Designing an antibody Fv against a Paenibacillus DUF4279 protein

The target is a DUF4279 domain-containing protein from Paenibacillus, possibly a single domain of it. Its site spans several strands, neighbouring loops and a short stretch of helix.

Target sequence: MSITGNCSLNISSTNLDFDLLGKLNLTPTSVVGKGDFLTSKRKALYDVWIFEIQITNTFPLNNALESIAGHLSNVRHELSSLKSRYDVSLNCYLRSDYAQMGIDIAPEILKSIAELELGLQIHILSFGGVDS

Starting design: VH: EVKLHQSGAELVNPGASVKISCKAPGYSYINNPIEWVKQRPGHGLEWIGEIDLDDGETNYNEKFKDKATFTADTSSNTAYMQLSSLTSDDSAVYYCAKSNVQYWGQGTTVTVSS VL: DIELTQSPSSMYASLGERVTITCKASQDIRDRVNWFQQKPGKSPKTLIYHTKFLQDGVPSRFSGSGSGQDYSLIISSLEFEDMGIYYCLQYYSPTRTFGGGTKLELK

Predicted starting complex, target first:
Amino acid sequence: MSITGNCSLNISSTNLDFDLLGKLNLTPTSVVGKGDFLTSKRKALYDVWIFEIQITNTFPLNNALESIAGHLSNVRHELSSLKSRYDVSLNCYLRSDYAQMGIDIAPEILKSIAELELGLQIHILSFGGVDS
Amino acid sequence: EVKLHQSGAELVNPGASVKISCKAPGYSYINNPIEWVKQRPGHGLEWIGEIDLDDGETNYNEKFKDKATFTADTSSNTAYMQLSSLTSDDSAVYYCAKSNVQYWGQGTTVTVSS
Amino acid sequence: DIELTQSPSSMYASLGERVTITCKASQDIRDRVNWFQQKPGKSPKTLIYHTKFLQDGVPSRFSGSGSGQDYSLIISSLEFEDMGIYYCLQYYSPTRTFGGGTKLELK
């Protein structure tokens, strides 16, 4: 068992302009409009645009972060405009079947994220199962 | 890029049940349910419903609520659909999908024999 | 349920021709429309999401437009590989619904 999950660029607001999001040249993995049904009982309170890269045994956390940050470096002006208008965050959702996990983020990746002026949120779910 | 992998083809008897799986190759706790779609030969596409992998909440198309039952295994990022009391009308290709049917699985053919 | 009426149900077109397929909803669906192409024996392939945005890897000859109840998929110049069946989907309501499909064949 290894670390799995995703890294994502999340953009939300009460009123997203999806034409501006299109300028990022990313195909979103999820788009939700305010008032859309998330379930039969819940409606979305915000517009949300999400681009996810999956973390797998062959595509670990550093590769996913490098991919997202590298792409965003090519659209820095568009990203900066979005950040001034909307809630923009970089999120990693990490999962392990083990009780303890270590995370290593390479210095050049940290530098790239910092230059983009993005916060990095890390969400961890670690199970106690050990039978691989 | 979102890739969904479904279980293999099923040949089943009338009146039996069948259970189809759909596995995402990664892991996510973002509120993106797994959706199910039916395609019979010559009958287009019908949305069956969805299950949220985070909390197991389901939403069924009323037409299918007595036919389909959704379950999920969050630890393996796998959704299941069970079809009960099978008839020839249930012979179809069944797809899983994600993100408002933006991404599709490869499909699972279910054949209900006579 | 929201009904989607897709037109035409089938059509023939020549290479290089501009093709328009329409999808009319029974009520305002606020641009919550996706378009798919399906080839025999294959899963549907998403061409357009949210009315007009091109899915990654889809040729720029495909485009989408519309608002309210009226939506269109446009192929600006038909290519040989564009034959197949095209579907629209609305995701405005909690129960998603598809159009009836349009079979596009080479003339």

Binder residues carry the label VH or VL, and unlabelled residues belong to the target. Numbering is sequential along each chain and follows no antibody scheme. All structures and effects on binding here are computed predictions, not measurements.

1. Does binding to the target get worse or better with VH Y29F and VL Q55F? Result: worse, the prediction says. In the starting design, VH Y29 lies against target Y93 and L125, while VL Q55 only grazes T27. Both edits remove polar groups, but the variant cannot be placed reliably, so contacts do not explain the decline. The starting design remains the running best.

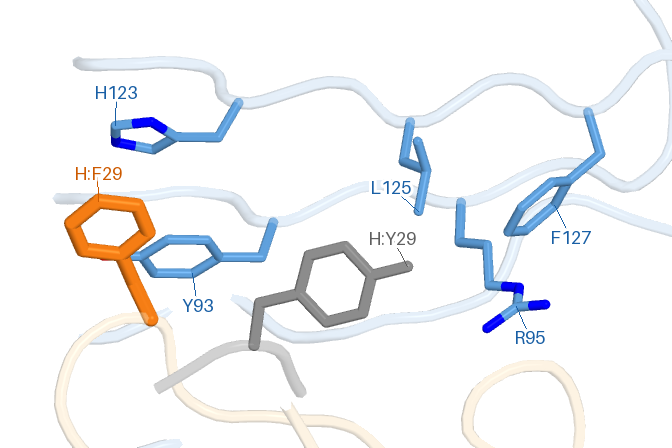
VH Y29F overlaid on the earlier pose near target Y93 and L125, with the old side chain gray, the new one orange and target residues blue. Each close-up shows one of several predicted models, with close polar atoms joined by dashes; the description keeps to bonds found in a majority of the models.

2. Could VH N31Y and VH S99T boost affinity for the target? Result: no, predicted binding falls sharply, and both edits are dropped. Beforehand, VH N31 brushes L38 and VH S99 hydrogen-bonds to the T29 backbone. The variant has no dependable pose. Either the large ring or threonine's extra methyl group might crowd the interface.

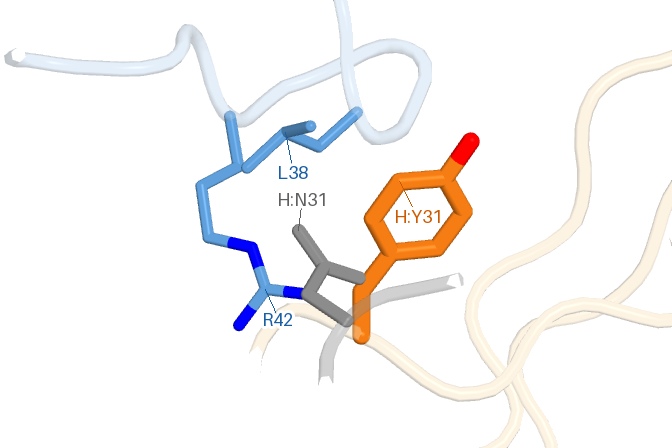
VH N31Y beside target L38 and R42.

3. Do VH Y29W and VL H50L weaken or strengthen the association? Result: they are predicted to strengthen it greatly, and this becomes the running best. Where tyrosine touched Y93 and L125, VH W29 hydrogen-bonds to S8 and spreads across N10, I50, N91, Y93 and H123. Nearby, VH I30 and VH N31 gain contacts with L38. VL L50 meets F18, as histidine did. Tryptophan's broad ring and NH donor plausibly suit these partly polar strands, though leucine may also help by giving F18 a nonpolar partner.

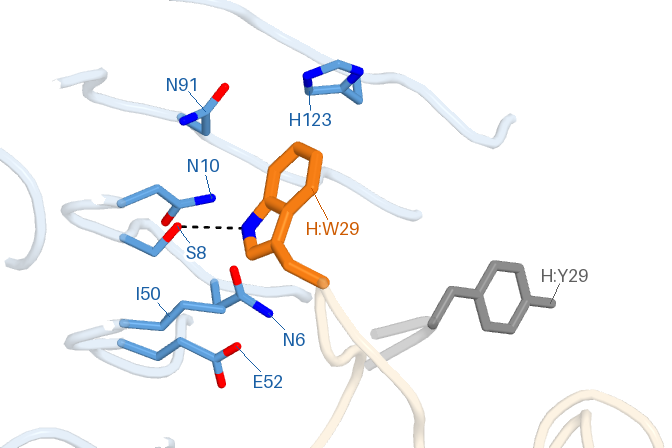
VH Y29W among target S8, N10, I50, N91 and H123, with the old binder overlaid on the new pose.

4. Is binding worse or better with VL Y49V and VL D56E? Result: much worse, as modelled, so neither is kept. VL Y49 had rested on P28, and VL D56 had touched T27 and hydrogen-bonded to it through its own backbone. No trustworthy pose emerges for the variant. Valine may be too short to replace a ring lying against proline.

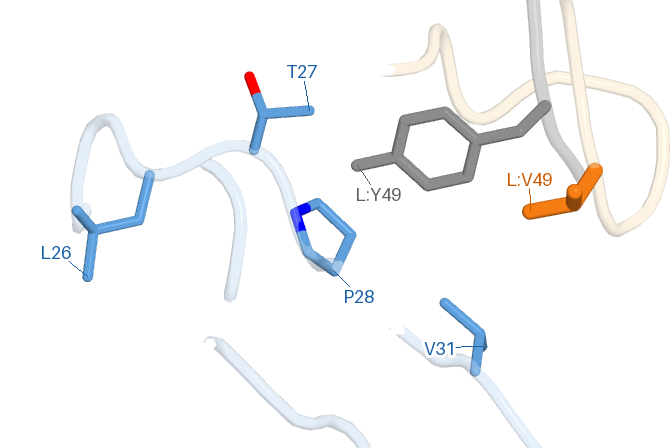
VL Y49V near target L26, T27, P28 and V31.

5. Could VH I30F and VL P94A raise affinity? Result: yes, predicted binding improves, and both are carried forward. VH I30 touched V32, L38, V48 and I50, and phenylalanine retains all but V48. VL A94 sits against F37, as proline did. The aromatic ring may fill the hydrophobic patch better, or alanine may relax its loop, but the contacts alone do not explain the gain.

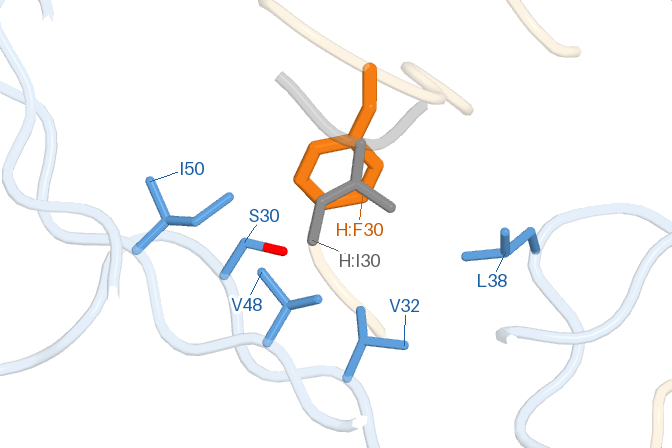
VH I30F among target V32, L38, V48 and I50.

6. Do VH E57D and VH S99N weaken or strengthen binding? Result: they weaken it greatly in the prediction, and the running best stands. VH E57 hydrogen-bonded to T39, S40 and the K41 backbone, whereas the shorter aspartate merely touches T39. VH N99 keeps the bond to the T29 backbone, but VH Q102 loses its bond to P28, and VH V2 leaves T29. Lost reach at one loop and crowding at the other are both plausible causes.

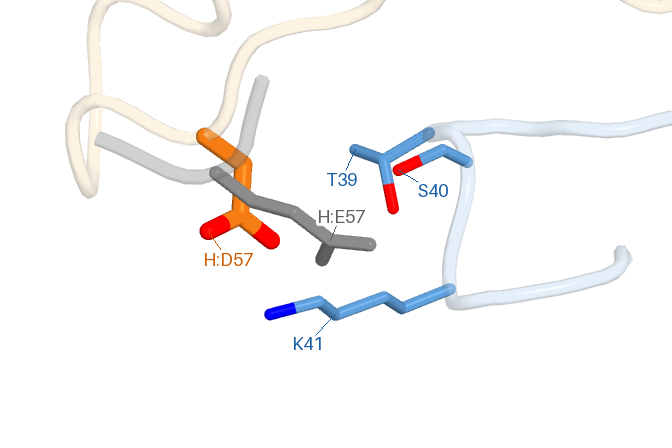
VH E57D beside target T39, S40 and K41.

7. Does binding get worse or better with VH G26S and VH D52L? Result: better, by prediction, giving a new running best. Glycine scarcely reached Q54, while VH S26 hydrogen-bonds to N6, Q54 and the G5 backbone. VH L52 exchanges aspartate's salt bridge with R42 for packing against T39 and R42. Elsewhere, VH N32 gains a bond to S30, and VH Y27 loses packing with Y93 and R95. A small hydroxyl seems well suited to the polar groups around N6, although neither edit is tested alone.

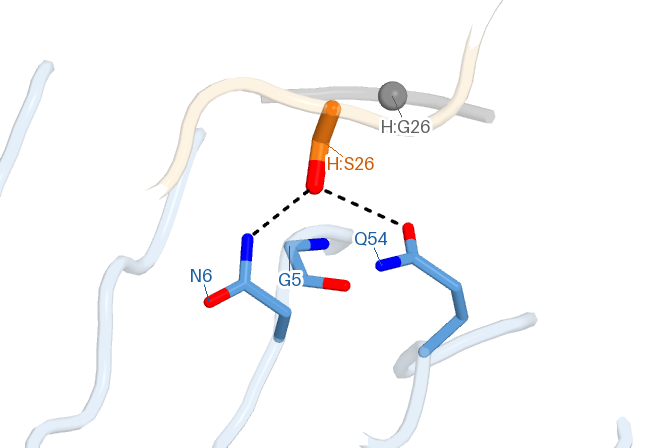
VH G26S beside target G5, N6 and Q54.

8. Could VL Y49L and VL F53L boost affinity? Result: no, computed binding drops steeply, and both are discarded. VL Y49 covered P28 and V31, but leucine hardly reaches P28. VL L53 touches V31 instead of the helix residues F18 and D19. VH S26 also loses a bond to N6. The flat rings probably provide a reach and shape that leucine lacks.

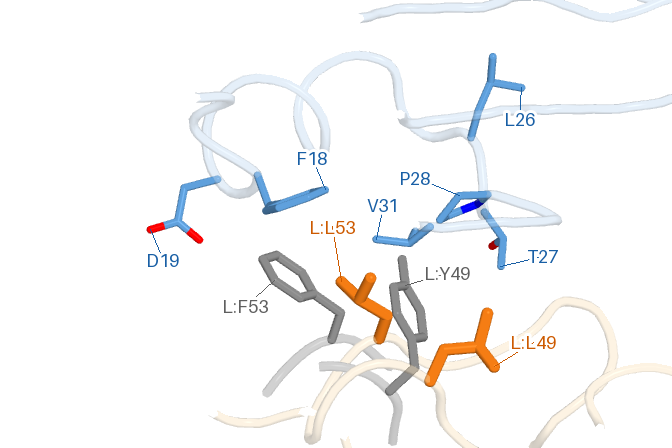
VL F53L and VL Y49L near target F18, D19, P28 and V31.

9. Do VL Y49E and VL D56L weaken or strengthen the association? Result: they are expected to weaken it severely, so the running best is unchanged. The original residues contacted T27, P28 and V31, while the variant's placement is uncertain. Putting a charge against nonpolar proline and valine could be costly, though the leucine may contribute too.

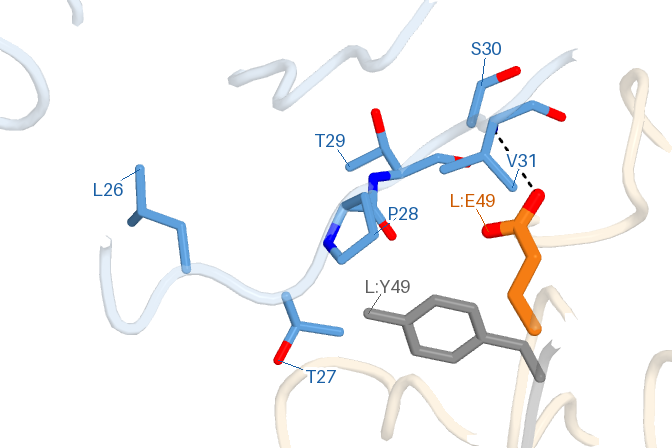
VL Y49E beside the target stretch from L26 to V31.

10. Is binding worse or better with VH L52I and VH Y103M? Result: far worse in the model, and neither is retained. VH I52 keeps T39 but loses R42. VH Y103 had hydrogen-bonded to the P28 backbone and leaned on T29, whereas methionine, lacking both ring and hydroxyl, finds no stable contact. VH S26 also loses bonds to G5 and Q54, suggesting a wider shift.

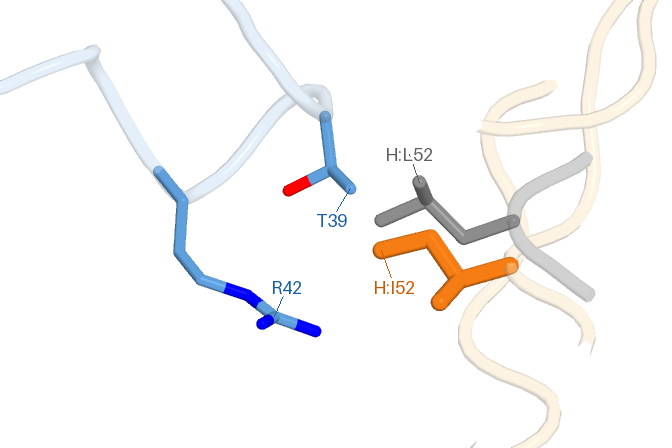
VH L52I beside target T39 and R42.

11. Could VH S26K and VL Y49I improve affinity? Result: no, a large loss is predicted, and both are set aside. The variant yields no reliable pose. Lysine may be too long for serine's niche by G5, N6 and Q54, and isoleucine may cover P28 and V31 less well than tyrosine.

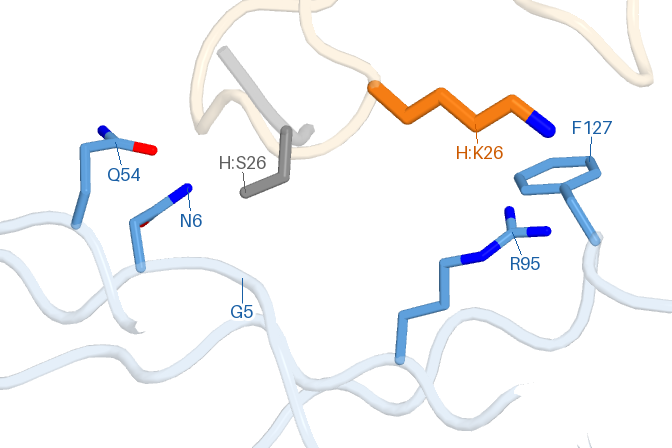
VH S26K near target G5, N6 and Q54.

12. Do VH S99W and VL Y49G weaken or strengthen binding? Result: they greatly weaken modelled binding, and the running best stays. The new contacts are too uncertain to read. Tryptophan probably crowds the spot where serine bonded to the T29 backbone, while glycine removes the side chain that covered P28 and V31.

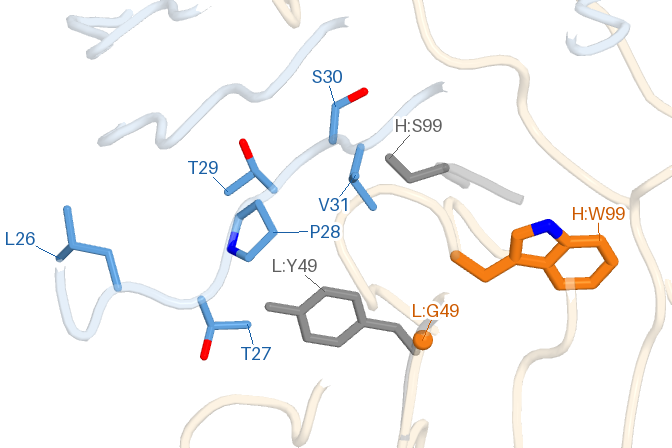
VL Y49G and VH S99W overlaid on the earlier pose near target P28, T29 and V31.

13. Does binding get worse or better with VH L52A and VL D56E? Result: most likely neither, as the prediction is about level, and the edits are not adopted. VH A52 loses T39 and only skims R42, but VH D54 gains a salt bridge to R42, which may compensate. VL E56 preserves the packing and hydrogen bond with T27, understandably for a bond made by the binder's backbone. This tolerance points to VL Y49V as the likelier problem in trial 4.

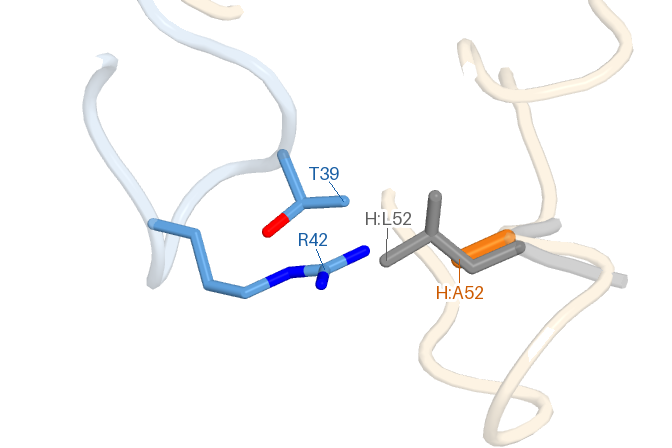
VH L52A beside target T39 and R42.

14. Could VH S26N and VH L52I boost affinity? Result: no, predicted binding declines, and both are rejected. VH N26 bonds to N6 and Q54 through its backbone, but serine's side-chain bonds are gone. VH I52 again loses R42. Since alanine gave up most of that packing with little overall effect, the missing serine bonds or isoleucine's branched shape seem likelier causes.

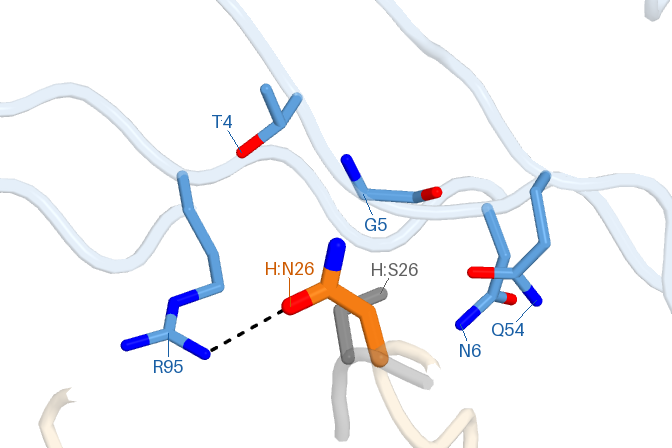
VH S26N near target G5, N6 and Q54.

The best design overall comes from trial 7 and carries VH G26S, VH Y29W, VH I30F, VH D52L, VL H50L and VL P94A. It is predicted to bind far better than the start, with a confidently modelled interface.

Final design: VH: EVKLHQSGAELVNPGASVKISCKAPSYSWFNNPIEWVKQRPGHGLEWIGEILLDDGETNYNEKFKDKATFTADTSSNTAYMQLSSLTSDDSAVYYCAKSNVQYWGQGTTVTVSS VL: DIELTQSPSSMYASLGERVTITCKASQDIRDRVNWFQQKPGKSPKTLIYLTKFLQDGVPSRFSGSGSGQDYSLIISSLEFEDMGIYYCLQYYSATRTFGGGTKLELK

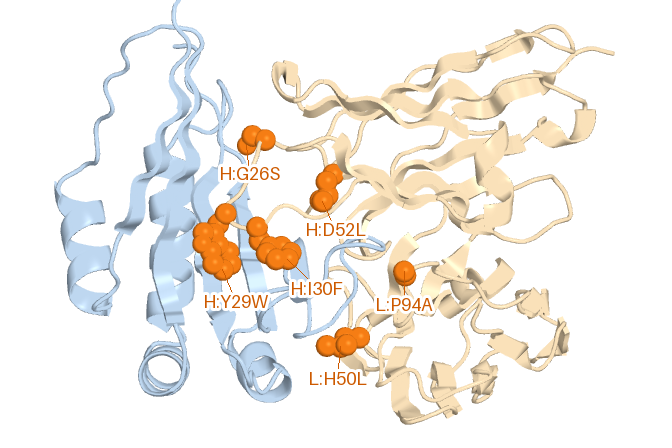
The whole final complex, with the target pale blue, the binder pale orange and side chains that differ from the start as orange spheres.

On this target's strands, the predictions favor large aromatics: VH W29 against N10, I50 and Y93, and VH F30 against V32, V48, I50 and neighbouring L38. They favor small hydrogen-bonding serines at VH 26, facing G5, N6 and Q54, and at VH 99, facing the T29 backbone. Around P28 they favor the tyrosines VL Y49 and VH Y103, with VL L50 and VL F53 covering F18. The loop from T39 to R42 appears to suit the long acidic side chain of VH E57, while VH 52 accommodates leucine or alanine.

The predictions argue against replacing VL Y49, enlarging either serine, shortening VH E57 or placing isoleucine at VH 52. Because the edits come in pairs, each of these single-position preferences remains an inference.